# A nanobody against an archaeal elongation factor 1-beta

A phenylalanine near the N-terminus marked the site studied here on elongation factor 1-beta from a Candidatus Woesearchaeota archaeon. Its ring projected from a strand and met both loop and framework residues of the binder, a nanobody. All structures were models, and the effects on binding were predicted from them, not measured.

Target sequence: MGFAVVTLKVMPSSPDTNLEELEIKVKEEITKFAGDGETKTEIKPVAFGLNSLNIIFVMDETKGSPDPVAEIVDKFEEVNSAEISDVRRALG

Starting nanobody: QVQLQESGGGLVQAGGSLRLSCVASGRTVSDDLMVWFRQAPGKERKFVAAIYEEIALSAESVKGRFTISRDNAKNTVHLQMNSLKPEDTAVYYCHSFDFDTEENYWGKGTQVTVSS

Backbone model:
């Protein structure tokens, strides 16, 4: 039985993107994949005027790779790119 | 020596509530992944809920009914169990995983029995 603490990094398509609305949409996809739970959101400056949206969640590794969540979010019109930027595995 | 001690189990009527606690001693667990598991007689141990910092996850079978939380000042993790059903009957185990050492610690369990 294993768990992972996963960070999904989302780069919005413009500095004008509404990060609060984007966060809600991304969390919906995380919940569809990993199930009911609380997440943590960090907004980090990347370049002049542009911030990344970083959402951290816990998942049961029996659900498989989190990569499909990033792939779905990557296709959002308001998203330039999305990737799994960190995975901390808890084996046990 | 590291110990996890569960408490709060007992006999409760279907629809009722219980609050389980897991108190850690011998080390600080505030940076651990903390997990509640349960095991019914003759069954495999199953995931119930997990928490890392304020980040939580619940099993589908307990969605909306159970809430995991932590009190780092008391080195304690809780499981609030609402709308209990007979199928929730099991021994509930607290588990901690130390990301730095990759060590696992288990409590001895607390019995929860839900009568119909």
């Amino acid at each position: 039985m294993g768990f992972a603490v996963v960070t999904l990094k989302v780069m919005p398509s413009s500095p004008d993107t509404n990060l609060e609305e984007l966060e809600i949409k991304v969390k919906e996809e995380i919940t569809k994949f990993a199930g009911d739970g609380e997440t943590k959101t960090e907004i980090k400056p990347v370049a002049f005027g542009l911030n990344s949206l970083n959402i951290i969640f816990v998942m049961d590794e029996t659900k498989g790779s989190p990569d499909p969540v990033a792939e779905i979010v990557d296709k959002f019109e308001e998203v330039n790119s999305a990737e799994i930027s960190d995975v901390r595995r808890a084996l046990g | 020596q590291v110990q996890l001690q569960e408490s709060g189990g007992g006999l409760v009527q279907a629809g009722g509530s219980l609050r389980l606690s897991c108190v850690a001693s011998g080390r600080t667990v505030s940076d651990d992944l903390m997990v509640w598991f349960r095991q019914a007689p003759g069954k495999e141990r199953k995931f119930v809920a997990a928490i890392y910092e304020e980040i939580a996850l619940s099993a589908e079978s307990v969605k909306g009914r159970f809430t995991i939380s932590r009190d780092n000042a008391k080195n304690t993790v809780h499981l609030q169990m609402n709308s209990l059903k007979p199928e929730d009957t099991a021994v509930y185990y607290c588990h901690s995983f130390d990301f730095d050492t990759e060590e696992n610690y288990w409590g001895k369990g607390t019995q929860v029995t839900v009568s119909s």

Numbering ran sequentially along each chain and followed no antibody scheme. Every substitution was made in the binder, and each trial was compared with its parent, the best design up to that point.

## CDR3 and CDR1 against the target's strands

Trial 1 made F99Y in CDR3, where Phe99 had rested on target Val5, Arg88, Arg89 and Ala90. The key prediction for F99Y was that it greatly weakened the interaction. The complex could not be modelled reliably. Tyrosine adds only a hydroxyl, which may have found neither room nor a hydrogen-bond partner.

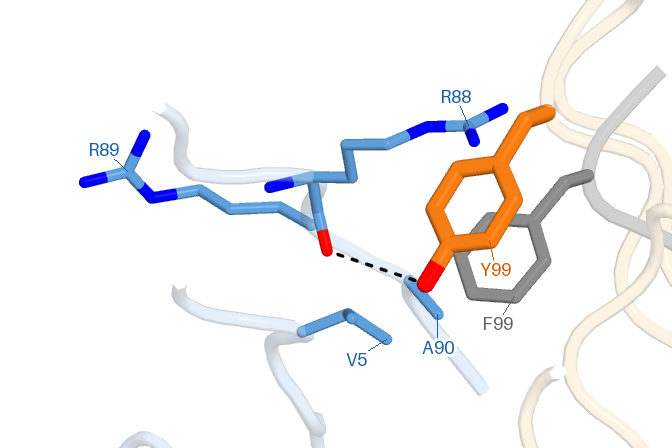
F99Y beside target Val5, Arg88, Arg89 and Ala90, with the old side chain gray, the new one orange and the target's residues blue. Throughout, dashed lines are the polar contacts of just the one model drawn; some don't hold up in repeat predictions, and the text doesn't count them.

Trial 2 combined L33I, L57H and F99Y. Leu33 of CDR1 had touched target Phe3, Leu57 of CDR2 had touched Val58 and Met59, and Phe99 lay as before. With these substitutions, the binder was predicted to bind far less avidly. No dependable pose emerged, and since F99Y alone had done as much, the other two could not be judged.

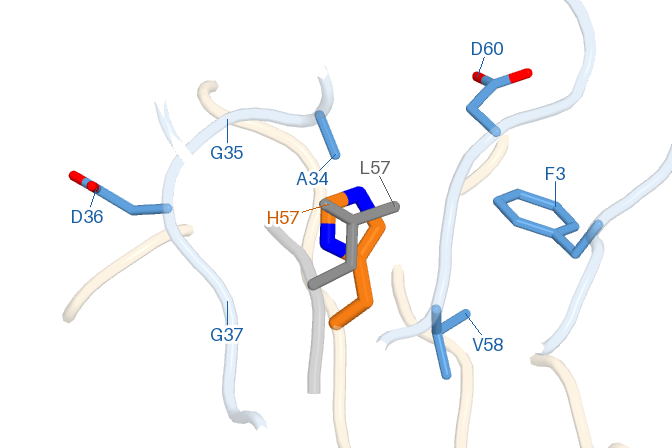
L57H among target Phe3, Ala34 to Gly37, Val58 and Asp60.

Trial 3 made V29S at a CDR1 position with no persistent target contact. It seemed that V29S left predicted affinity higher, and it was carried forward. Ser29 also stayed clear of the target, but binder Asp31 gained a salt bridge to target Arg88 and binder Phe47 reached Met1, while binder Ala56 lost its packing against Glu38. The smaller, polar residue perhaps acted indirectly, letting CDR1 settle differently.

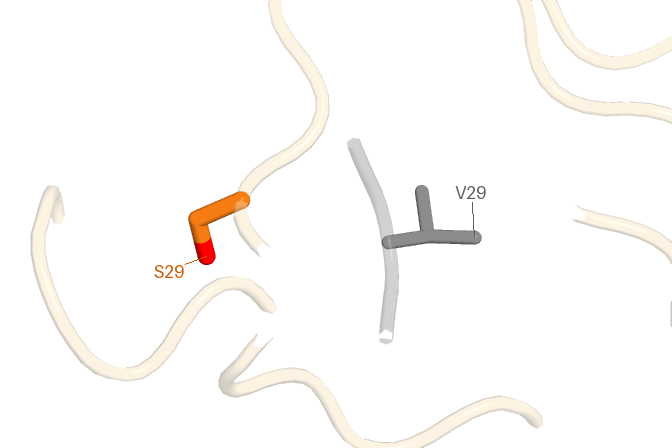
V29S, with the old binder laid onto the new pose and no target residue near enough to be drawn.

Trial 4 joined L33P, Y52F and F97Y. In the parent, Leu33 met target Phe3 and Val58, Tyr52 touched Val5 and hydrogen-bonded to Arg88, and Phe97 covered Ala90 and Leu91. This variant was expected to bind much more weakly than the parent, and it yielded no trustworthy pose. Proline could have distorted the backbone, and Y52F removed a bonding hydroxyl, but neither was tested alone.

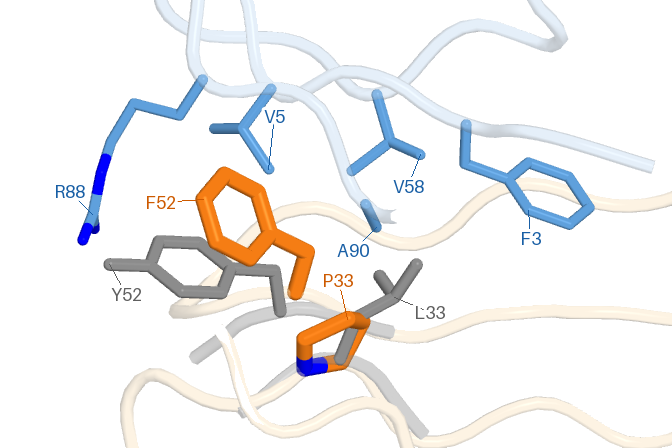
L33P and Y52F near target Phe3, Val5, Val58, Arg88 and Ala90, with the variant laid onto the earlier design's pose.

## The CDR2 backbone pairing and the CDR3 aromatics

Trial 5 made S58Y in CDR2, where the backbone of Ser58 had hydrogen-bonded to that of target Asp36. For predicted binding, S58Y was beneficial, and it joined V29S in the parent. Tyr58 kept the bond and lay against Gly37, whose lack of a side chain probably let the ring approach closely. Binder Ala56 regained its packing on Glu38, Leu57 reached Phe3, and framework Lys63 formed a salt bridge with Asp36.

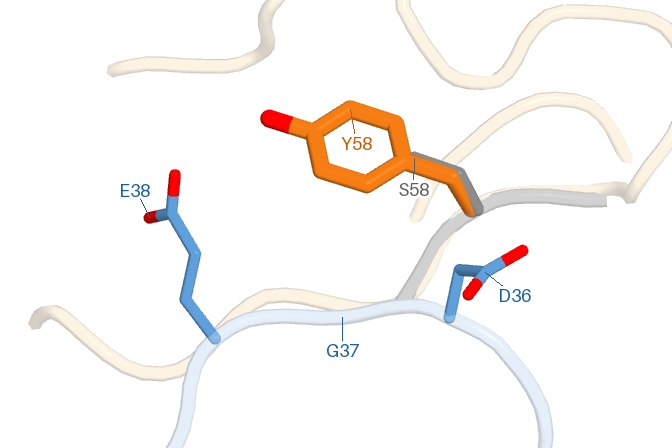
S58Y alongside target Asp36, Gly37 and Glu38.

Trial 6 tested F97Y alone, at the CDR3 ring covering target Ala90 and Leu91. The main point about F97Y was that it left the modelled interaction essentially unchanged, so the parent stayed. Tyr97 made the same contacts, suggesting that the ring did the work and the hydroxyl was simply accommodated.

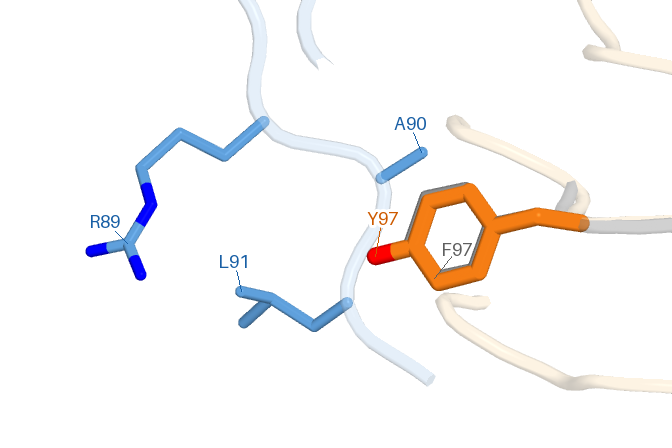
F97Y beside target Arg89, Ala90 and Leu91.

Trial 7 made L57V, shortening a side chain that now reached target Phe3, Val58 and Met59. With L57V, the binder was predicted to bind far less avidly. Of those partners, Val57 kept only Val58. Binder Val35 and Phe37 also lost Phe3, and Leu33 lost Val58, despite small gains at Glu38 and Arg89. Leucine's reach apparently helped hold this hydrophobic cluster together.

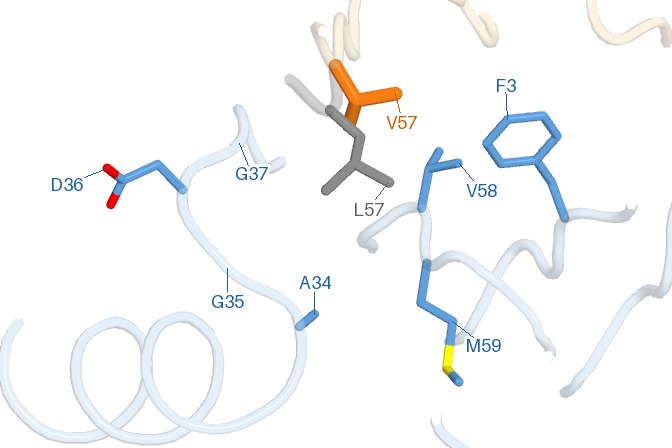
L57V among target Phe3, Ala34 to Gly37, Val58 and Met59.

Trial 8 replaced the same leucine, with the same partners, through L57Q. It appeared that L57Q left computed affinity lower, though less drastically than valine had. Gln57 still touched target Val58 and hydrogen-bonded to the backbones of Ala34 and Val58. However, it gave up Phe3 and Met59, and binder Tyr58 lost its bond to Asp36. The new polar bonds seemed to repay only part of the lost packing.

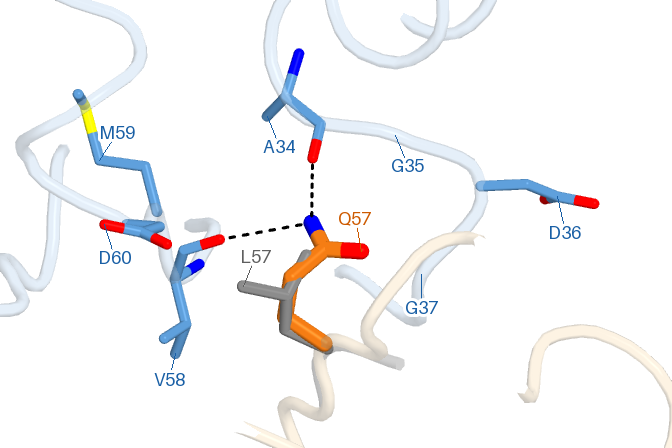
L57Q among target Ala34 to Gly37 and Val58 to Asp60.

Trial 9 revisited F99Y in the current parent, where Phe99 touched target Val5, Arg88 and Ala90. One would expect this variant, from the modelling, to bind far more weakly than the parent. Again no reliable pose was found, which suggested that the intolerance of a hydroxyl was local and unrelieved by the changes in CDR1 and CDR2.

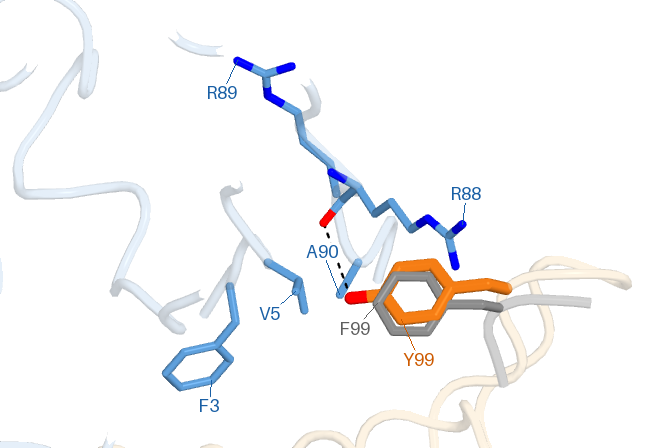
F99Y near target Phe3, Val5, Arg88, Arg89 and Ala90.

Trial 10 made F97T, removing the ring that lay on target Ala90 and Leu91. For predicted binding, F97T was strongly detrimental. Thr97 touched Ala90 and hydrogen-bonded to the backbone of Leu91 but no longer packed against that residue. New contacts appeared at Ala90 and Glu38, while binder Leu33 lost Val58, Phe37 lost Phe3 and Tyr52 lost its bond to Arg88. Taken with F97Y, this pointed to a need for aromatic bulk.

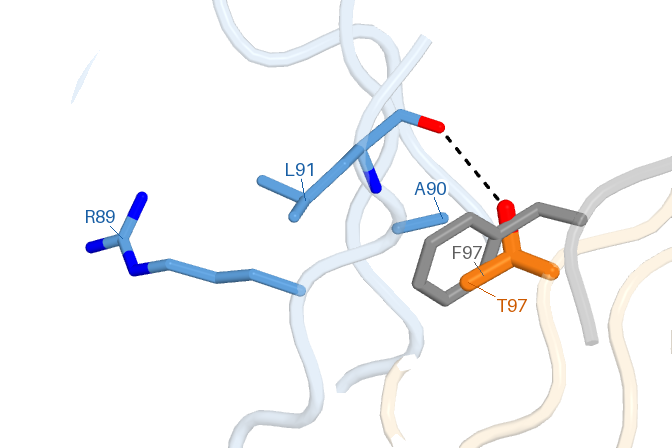
F97T beside target Arg89, Ala90 and Leu91.

## The tip of CDR2 and the CDR1 contacts

Trial 11 made I55T in CDR2, where Ile55 had nestled among target Thr39, Lys40, Ile56, Phe57 and Val58. What stood out about I55T was that it sharply weakened the predicted interaction. The model gave no credible pose. Threonine keeps isoleucine's branching but is shorter and polar, so it probably underfilled this largely nonpolar recess.

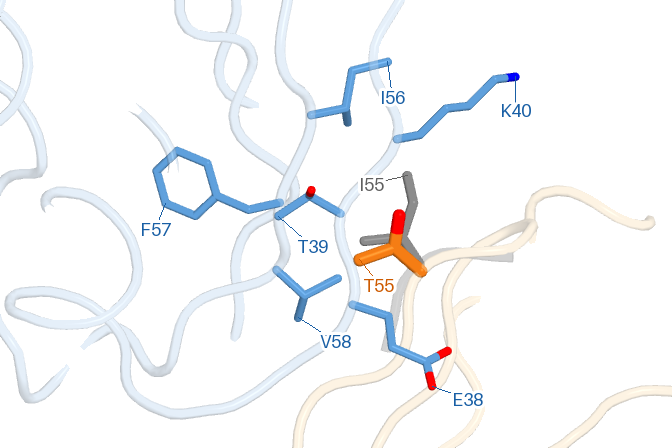
I55T among target Glu38 to Lys40 and Ile56 to Val58, with the variant laid onto the earlier design's pose.

Trial 12 combined D31I, I55Y and F97R. Asp31 had paired with target Arg88, Ile55 had filled the recess just described, and Phe97 had covered Ala90 and Leu91. With this set, the binder was expected to bind much less avidly, and its placement was uncertain. A lost charge pair, an oversized ring or a new positive charge near the target's arginines could each have contributed.

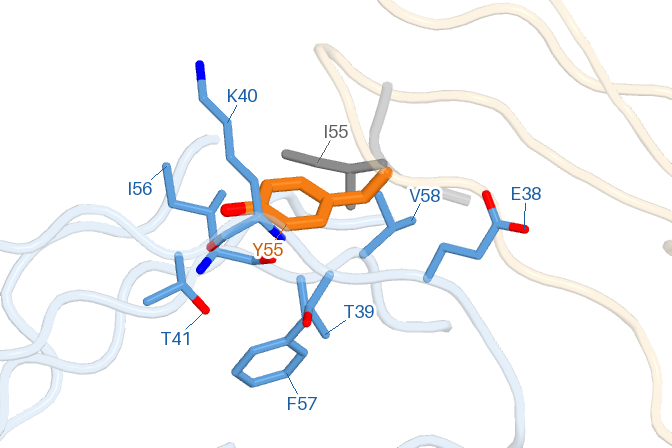
I55Y among target Glu38 to Thr41 and Ile56 to Val58, with the variant laid onto the earlier design's pose.

Trial 13 isolated D31I, replacing the aspartate paired with target Arg88. It seemed that D31I left predicted affinity far lower. Ile31 made no lasting target contact. Binder Phe99 gained Arg89, but Leu33 lost Val58, Glu54 lost Lys40 and Tyr58 lost its bond to Asp36. The salt bridge may therefore have steadied the whole pose.

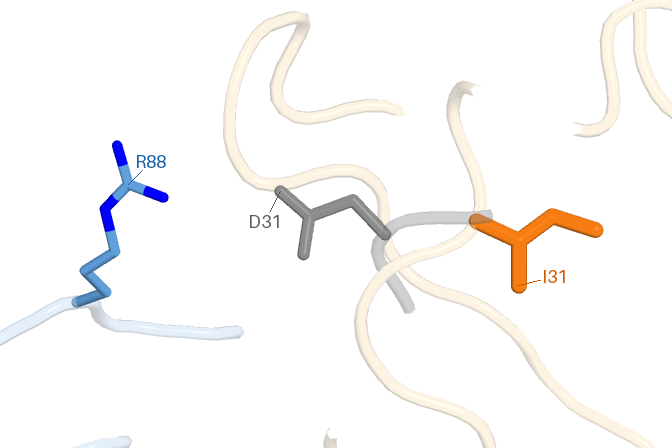
D31I opposite target Arg88.

Trial 14 brought together L33R, Y58K and N104I. Leu33 had touched target Phe3 and Val58, Tyr58 had lain along Asp36 and Gly37, and Asn104 of CDR3 had hydrogen-bonded to the backbone of Leu91. This variant was expected to bind far more weakly than the parent, and no convincing complex was obtained. Arginine in a hydrophobic cluster was a plausible cause, inseparable from the loss of the tyrosine ring and the asparagine amide.

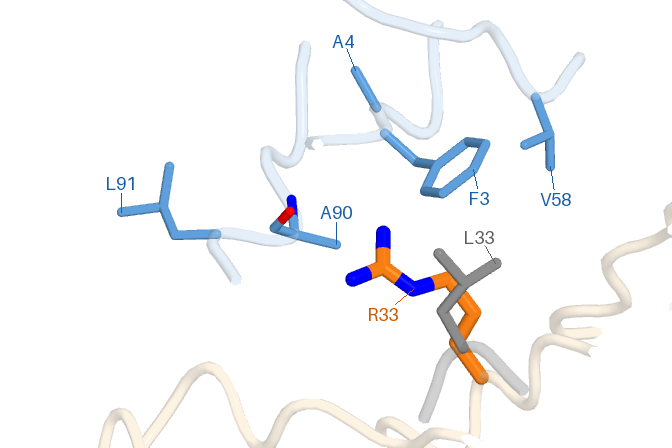
L33R near target Phe3, Val58, Ala90 and Leu91, with the variant laid onto the earlier design's pose.

Trial 15 made E54L in CDR2, where Glu54 leaned on target Lys40 without the salt bridge it had formed in the starting design. For computed binding, E54L was roughly neutral, and it was not kept. Leu54 merely grazed Glu38. The position appeared peripheral, perhaps because binder Glu53 already supplied a counter-charge for Lys40.

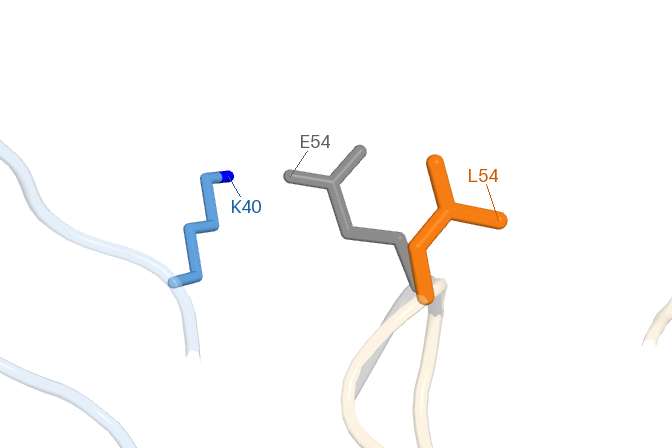
E54L beside target Lys40.

Trial 16 tested L33I alone, at the leucine touching target Phe3 and Val58. The notable prediction for L33I was that it greatly weakened the interaction. Ile33 kept Phe3 but missed Val58. Binder Phe37 lost Phe3, Glu54 lost Lys40 and Tyr58 lost its bond to Asp36, although Lys63 gained a bond to the Asp36 backbone. Since the two residues are isomers, shape was the likely explanation.

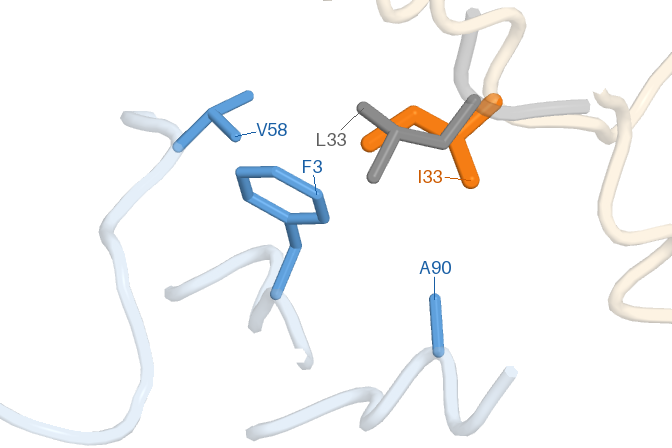
L33I among target Phe3, Val58 and Ala90.

## The acidic loop and the C-terminal strand

Trial 17 combined D32M, A56S and F97Y. Asp32 of CDR1 had no stable target contact, Ala56 of CDR2 touched target Glu38 and paired with its backbone, and Phe97 covered Ala90 and Leu91. With these substitutions, the binder was predicted to bind more avidly, and all three were carried forward.

Ser56 kept the pairing and added a hydrogen bond to the Glu38 backbone, while binder Leu57 exchanged Phe3 for Ala34 and Gly35. Met32 stayed off the target, and Tyr97 kept the old ring's contacts. Because F97Y alone had been neutral, the serine bond was an appealing explanation, but neither A56S nor D32M was isolated.

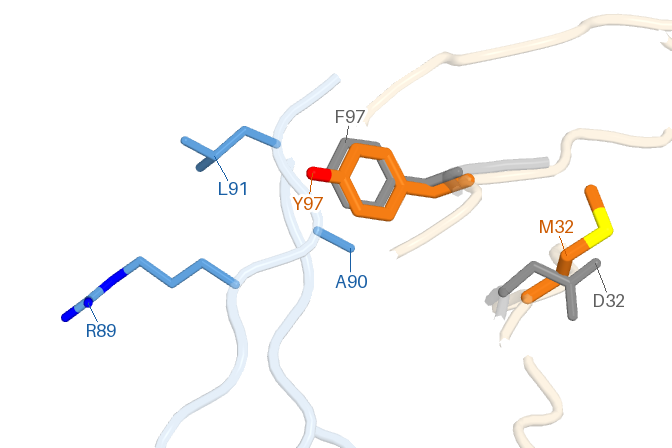
F97Y and D32M, with target Arg89, Ala90 and Leu91.

Trial 18 made F99D, at the ring resting on target Val5, Arg88 and Ala90. It appeared that F99D left predicted affinity far lower, and the pose could not be resolved with confidence. Aspartate might have paired with Arg88, but it could not replace the ring's nonpolar surface. As with tyrosine, polarity seemed unwelcome here.

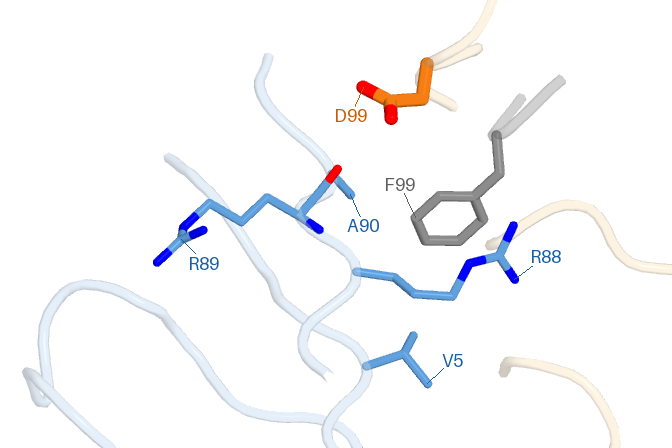
F99D near target Val5, Arg88, Arg89 and Ala90, with the variant laid onto the earlier design's pose.

## The interface as a whole

The best design came from trial 17 and carried V29S, D32M, A56S, S58Y and F97Y. Its interface was modelled with confidence, and it was predicted to bind far better than the starting nanobody.

Final sequence: QVQLQESGGGLVQAGGSLRLSCVASGRTSSDMLMVWFRQAPGKERKFVAAIYEEISLYAESVKGRFTISRDNAKNTVHLQMNSLKPEDTAVYYCHSYDFDTEENYWGKGTQVTVSS

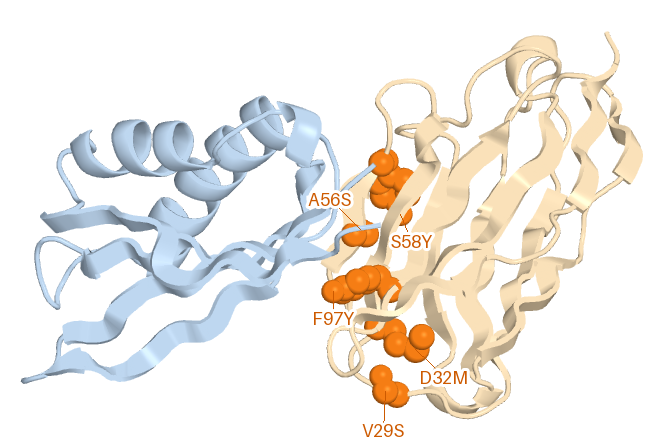
The final complex, with the target pale blue, the binder pale orange and the side chains that differ from the start as orange spheres.

The predictions favored a closely fitted hydrophobic center. Around target Phe3 and Val58, this meant leucine at binder positions 33 and 57 and isoleucine at 55, supported by Val35, Phe37 and Phe47, which were never varied. Along the target's C-terminal stretch, they favored phenylalanine at binder position 99 and either phenylalanine or tyrosine at 97.

Around that center, they favored binder Asp31 opposite target Arg88, and a CDR2 backbone paired with target Asp36 and Glu38, with Tyr58 over Gly37. Serine was preferred to valine at binder position 29, probably indirectly, whereas Ser56 and Met32 had support only in combination. Binder Tyr52, Glu53, Lys63 and Asn104 made polar contacts that were not tested individually, and position 54 tolerated leucine.

The changes to avoid, on these predictions, were beta-branched replacements for the two leucines, polar residues at 55, 57 or 99, removal of the ring at 97, and loss of the charge at 31. New hydrogen bonds did not make up for lost hydrophobic packing.